Fitting a helical minibinder to 5-formyltetrahydrofolate cyclo-ligase

How can a small helical protein grip a surface that mixes oily patches with charged side chains? This site on 5-formyltetrahydrofolate cyclo-ligase from Bosea presents prolines, aromatic rings and leucines among arginines and acids. A binder has to cover the nonpolar parts without stranding the charges away from water.

Target sequence: MIEQFSKTAASRKAALRDAALSRRDALEIDDRLVWDQAITERVLALPVFSSEDIVSAYWPMRSEADPRPIMEGLHERGLQLCLPAIVDRRMIFRRWAPYEPIVPGGFGTLVPEPHQPEIAPTILLVPLAAFDRRGFRIGYGKGHYDSKLAELGPVTSIGLAYGAQEIAAVPDEAHDRRLDWILTEGETIRCG

Starting binder, 83 residues: NEEEELEEMKRILEELMEELRELVRYYYKFFKFLKDSGYNKKYLRLFKKFEDELYDFMDEYAELEEEYEEKKEKYDERRRRRR

A model of the two together, with the target as the first chain:
Amino acid sequence: MIEQFSKTAASRKAALRDAALSRRDALEIDDRLVWDQAITERVLALPVFSSEDIVSAYWPMRSEADPRPIMEGLHERGLQLCLPAIVDRRMIFRRWAPYEPIVPGGFGTLVPEPHQPEIAPTILLVPLAAFDRRGFRIGYGKGHYDSKLAELGPVTSIGLAYGAQEIAAVPDEAHDRRLDWILTEGETIRCG
Amino acid sequence: NEEEELEEMKRILEELMEELRELVRYYYKFFKFLKDSGYNKKYLRLFKKFEDELYDFMDEYAELEEEYEEKKEKYDERRRRRR
């Protein structure tokens, strides 16, 4: 036990991330489809959307909770949407509406076409690997959302996840940002 | 030589990106069809398999892309120091 408890917070986060992703990947596709609908209903019922808001989502990767029905619902309400793109190692957001094309953006991403204007969201739907009930999350190790949340200032942040991705406590650091909300198929968690 | 290796890696990346753009175009058309079908279960399962394969390809492409960027940066650094 001597040198083992000297593991860093980063090493602990990596192990928790891998375990949570394994649990998410093990979920059956039929269950995830039902759960995505439940998450959609919960998000659209949140008392945070107004006509002036610009909402960022994400194009779902692998077994991520799918926000595409949420994007459609918000679009039908008349809200502007955007999706992230990585340009020069920085995350930006490009305007995007349902049924408009997406294209490869490099580094394994699908993004809005490059001609779409950059805009700043006021509400962010945030993908994650693991979360705790305090609103802390483990992402995919690149820090893009943490950096962008710090840059944007006062925005509403909403984590989307399946219940299987919950852990007891994310190893947090003093400057980590909590999400304002986390929504799963089973509950709406107000974190802040 | 190293310059020739980098040029070949770039050519391969450009060719793969063209294939990837075509795959993404079909992927998005399939997604629109799936949605218009009301998420028919049979089509949905096939779509999810296609989506997984697309992301597998994209992950492999991203690894090669990152390798090229690292090698290019080191090559350019060495040339600047030499001059």

The binder meets the site with helices 1 and 2. All structures and effects here come from comparing computer predictions, and none is measured. Every substitution is in the binder, and each mutant is built on and compared with the working design, the best one so far.

1. Q: What do L20->F, L44->F, F47->V and Y55->H do together? A: Predicted affinity is essentially unchanged. On helix 1, F20 still rests on target P104. On helix 2, F44 adds target I29 to its contact with L33, while V47 gives up a marginal touch on R68. H55 stays against target M61 and R62 but loses the tyrosine's backbone hydrogen bonds. Gains and losses may cancel.

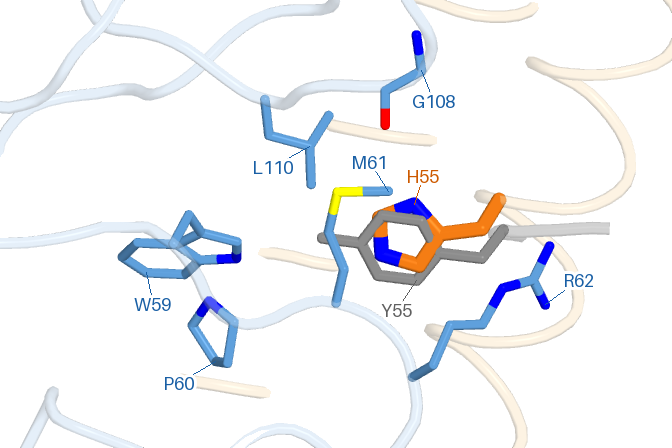
Y55->H near target W59, P60, M61 and R62; close-ups show the old side chain in gray, the new in orange and target residues in blue. Throughout, dashed lines are the polar contacts of just the one model drawn; only those that persist from model to model count as bonds in the text.

2. Q: How does helix 2 respond to L44->V and D56->S? A: No clear change in affinity is expected. The smaller V44 still reaches target L33. S56 loses the salt bridge to target R62, perhaps at little cost because binder D59 also pairs with that arginine.

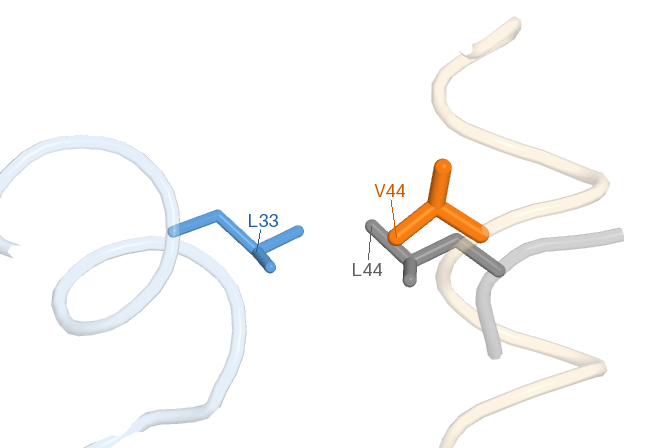
L44->V beside target L33.

3. Q: What follows from L20->I with D52->Q? A: Predicted affinity holds level. Isoleucine covers target P104 as leucine does. Q52 drops a backbone hydrogen bond with target R62, and binder Y55 stops packing on that arginine, so these contacts appear dispensable here.

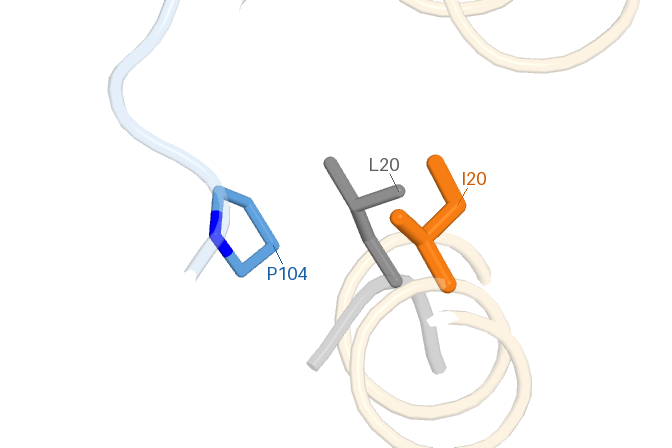
L20->I beside target P104.

4. Q: What happens with E51->D and Y55->E? A: The mutant is expected to bind about as well as the working design. The shorter D51 loses the salt bridge to target R68. E55 gives up a hydrogen bond to the target P60 backbone but forms a salt bridge with R62, which may compensate.

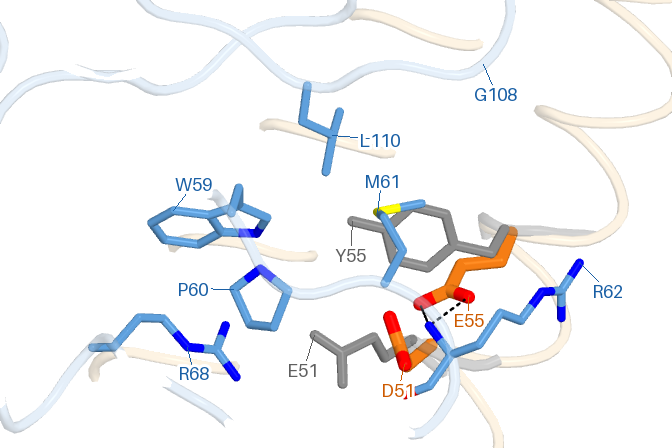
Y55->E and E51->D with target P60, M61, R62 and R68.

5. Q: What is the effect of E51->F with D59->E? A: Predicted affinity is much lower. E59 keeps its salt bridge to target R62. F51 abandons target R68 and packs on W59, P60 and M61, while binder D52 and Y55 lose hydrogen bonds involving the backbone in that loop. The ring may crowd a polar junction.

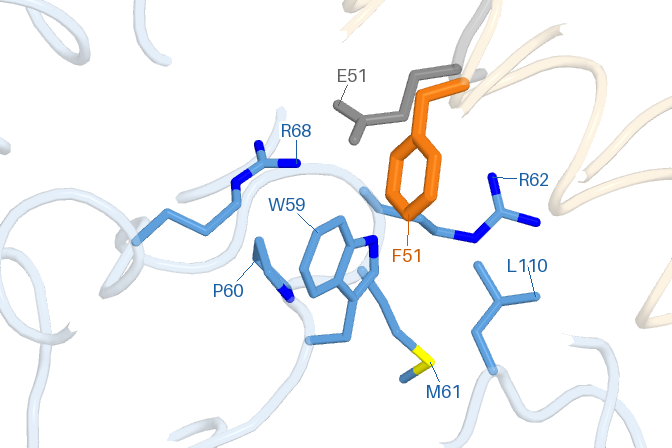
E51->F among target W59, P60, M61 and R68.

6. Q: And if D59->E is paired with Y27->W? A: This pair is expected to reduce affinity. E59 again pairs with target R62. On helix 1, W27 still packs on target W59 and L110, but the tyrosine's hydrogen bonds to W59 and R68 disappear. The missing hydroxyl is a plausible cause.

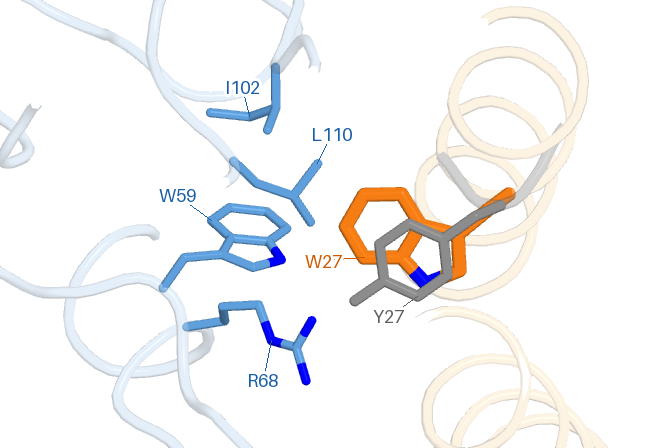
Y27->W near target W59, R68 and L110.

7. Q: How do V24->L and A62->R fare? A: Predicted affinity is lower. In helix 2, R62 of the binder lies on target F107 as the alanine does. In helix 1, L24 keeps target P104 and L110 but loses I102, and binder Y28 comes away from target W59 and E100. The longer leucine may disturb how the helix sits.

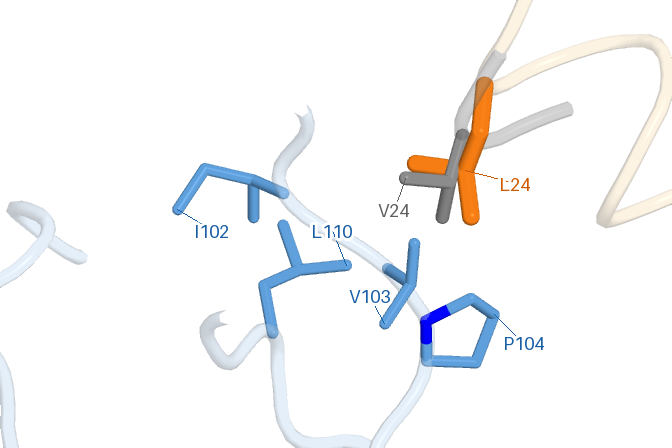
V24->L beside target I102, P104 and L110.

8. Q: What comes of K35->L, E51->W, D52->Q and E65->I? A: They are expected to reduce affinity sharply. The mutant cannot be placed reliably on the target, so its contacts offer no explanation. It removes the charges that pair with target E72 and R68, and again puts a large ring at 51, but no single substitution can be blamed.

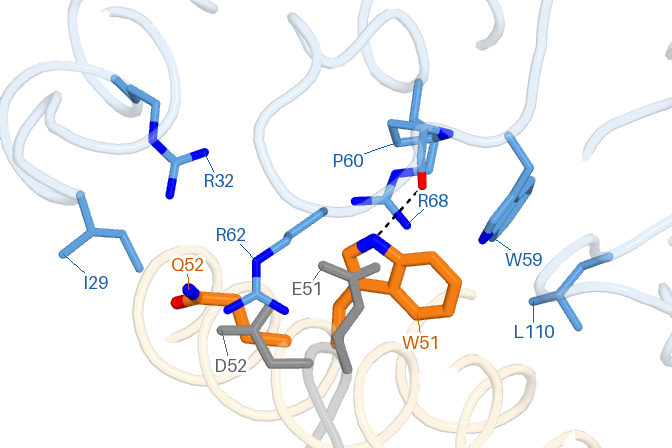
E51->W and D52->Q with target W59, P60, R62 and R68.

9. Q: What about L20->A, R21->Y, Y27->G and E51->A? A: Predicted affinity is far lower. The binding arrangement is too uncertain to read. In the working design, L20 and R21 cover target P104, while Y27 and E51 both engage target R68. Stripping so much away may be the problem, and glycine could also loosen helix 1.

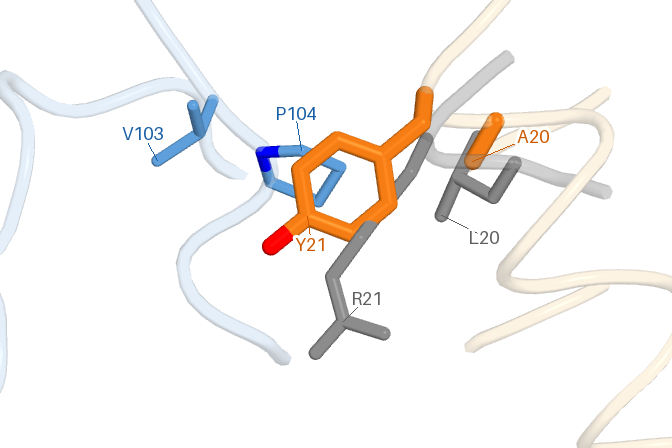
R21->Y and L20->A near target V103 and P104.

10. Q: What results from K32->I and K41->L? A: Predicted affinity is higher, and this mutant becomes the working design. I32 on helix 1 takes over the lysine's contact with target Y99. L41, early in helix 2, trades a salt bridge with target D30 for packing on L33. Nonpolar side chains probably suit these nonpolar partners better, though the two contributions cannot be separated.

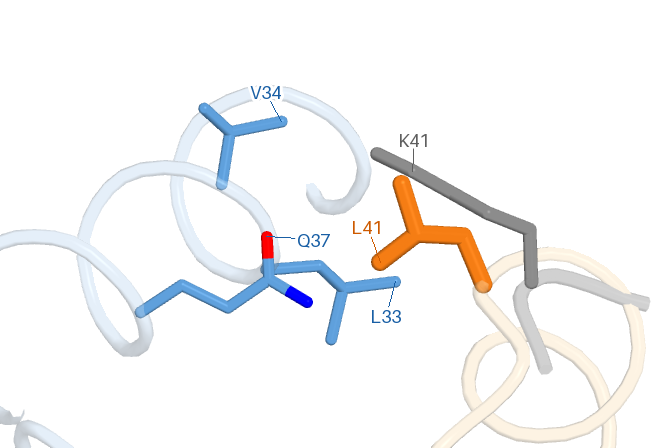
K41->L near target L33, V34 and Q37, with the old binder laid onto the new pose.

11. Q: What do F31->Y, K35->M, K48->Y and E60->P bring? A: Together they are expected to enhance affinity, and all four enter the working design. Y31 keeps the packing on target W59 and R68. M35 stays against target E72 and Y99 without the lysine's polar bonds, and binder Y39 gains a hydrogen bond to E72. Y48 still covers target I29 and L33, swaps a salt bridge with D66 for a hydrogen bond, and removes a positive charge near R68, which may relieve repulsion. Binder P60 has no lasting target contact, while binder F47 and E66 now pack on target R68 and F107, respectively. No one substitution can claim the gain.

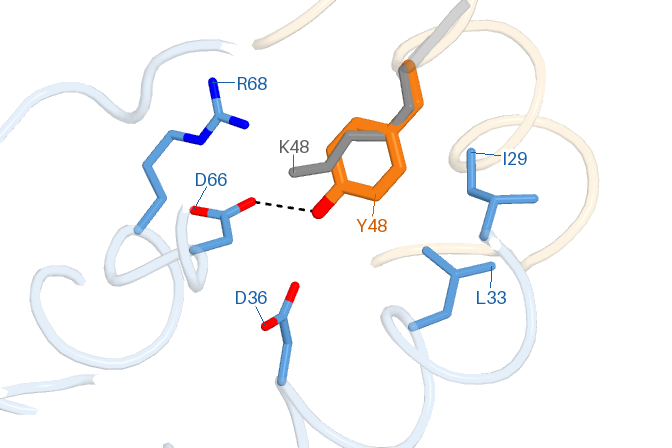
K48->Y among target I29, L33, D66 and R68.

12. Q: How does L20->V combine with D59->E? A: Predicted affinity stays about the same. V20 keeps target P104 and E59 keeps target R62, although binder M58 slips off G108 and T109. That D59->E is tolerated here suggests its partners, E51->F and Y27->W, caused the earlier losses.

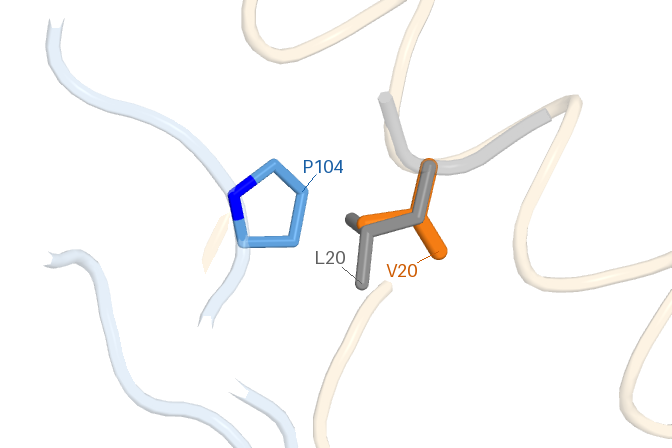
L20->V beside target P104.

13. Q: Where do R21->E, Y31->L, F47->W and E51->K lead? A: A large reduction in affinity is expected. E21, L31 and W47 retain their predecessors' packing partners. K51 hydrogen bonds to the target R62 backbone, but puts a positive charge near R68 in place of the salt bridge, and binder Y27 loses its hydrogen bond to R68. Charge reversal is the likeliest cause, though it is not isolated.

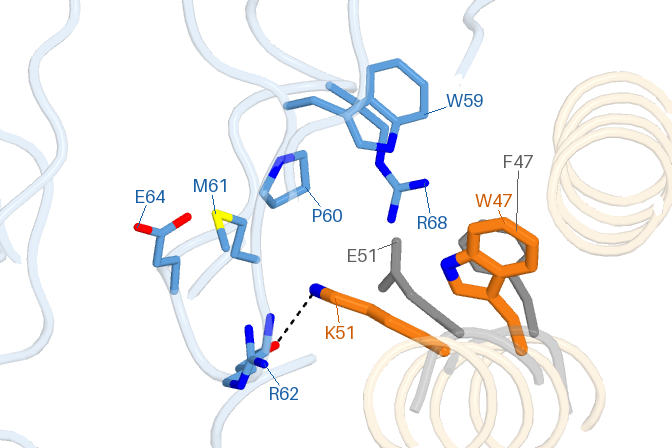
E51->K and F47->W near target W59, R62, E64 and R68.

14. Q: What do L20->K and E65->Q change? A: Predicted affinity is lower. K20 still touches target P104 but brings a charge to a nonpolar contact. On helix 2, Q65 keeps its packing and backbone hydrogen bond with target F107 but loses G106, and binder M58 loses target T109. Either substitution could be responsible.

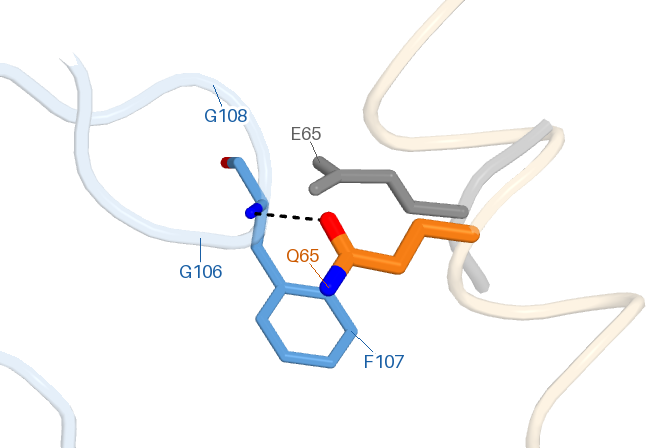
E65->Q beside target G106, F107 and G108.

15. Q: What is the outcome of L20->A with L54->Y? A: The pair is expected to reduce affinity. A20 only grazes target P104. On helix 2, Y54 packs on target L110, which the leucine hardly reaches, but binder M58 loses both T109 and L110. The ring may displace the methionine while alanine leaves the proline poorly covered.

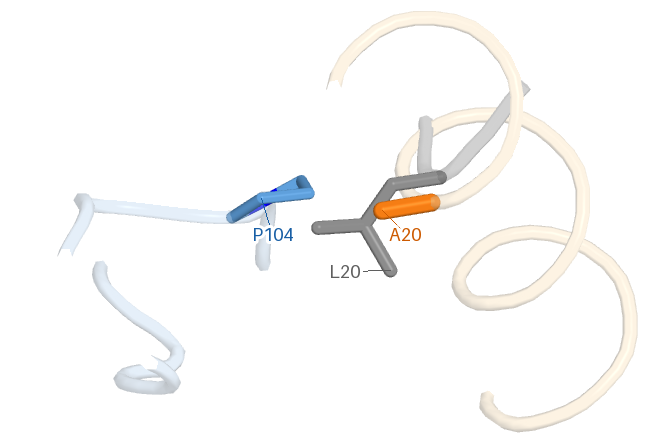
L20->A beside target P104.

16. Q: What do Y31->R and Y48->F do? A: Predicted affinity shows no real shift. R31 still packs on target W59 and R68, and its new salt bridge with E72 may offset repulsion from R68. F48 keeps target I29 and L33 without the hydrogen bond to D66, suggesting the ring matters more than the hydroxyl.

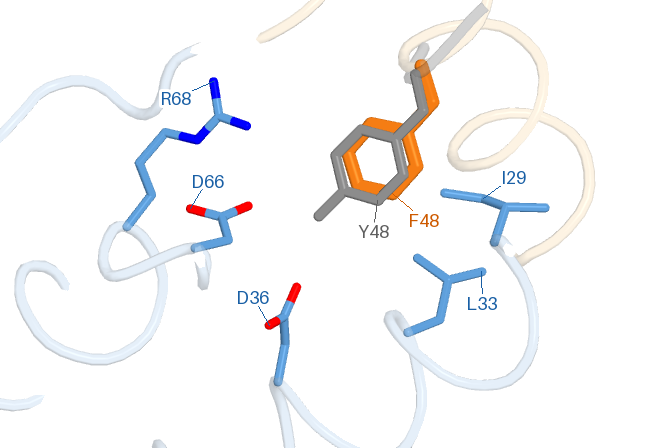
Y48->F among target I29, L33, D66 and R68.

The best design overall is mutant 11, carrying F31->Y, K32->I, K35->M, K41->L, K48->Y and E60->P. Its interface is modelled with confidence, and its predicted affinity is much higher than the starting binder's.

Final sequence: NEEEELEEMKRILEELMEELRELVRYYYKFYIFLMDSGYNLKYLRLFYKFEDELYDFMDPYAELEEEYEEKKEKYDERRRRRR

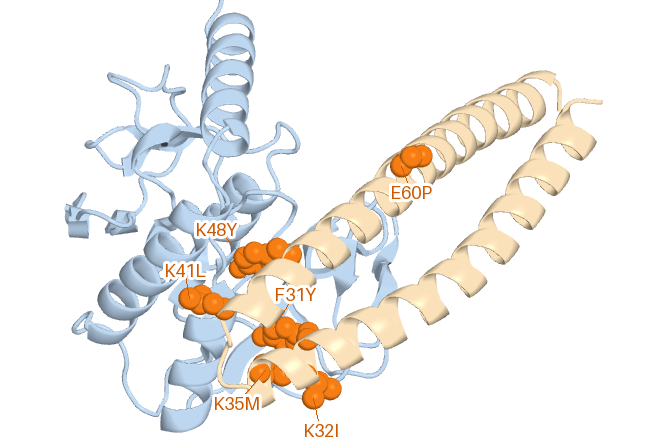
The final complex, with the target pale blue, the binder pale orange and side chains that differ from the start as orange spheres.

What does this target want? On binder helix 1, the predictions favor a nonpolar side chain larger than alanine at 20 and a compact valine at 24, both over target P104. They favor tyrosine at 27, hydrogen bonding to target W59 and R68, and uncharged side chains at 32 and 35 against target Y99. Binder Y28, never varied, spans target W59 and Y99 through I102.

On helix 2, they favor nonpolar residues at 41 and 44 against target L33, an uncharged aromatic ring at 48, and an acid at 51, near target R68. Binder M58 lies across target G108 to L110, with E65 beside F107. The contacts from 52, 55 and 56 to target R62 tolerate change, and either acid serves at 59.

The features to avoid, all inferred from mutants with several substitutions, are a ring or positive charge at binder position 51, loss of the hydroxyl at 27, alanine or lysine at 20, and extra bulk at 24 or 54.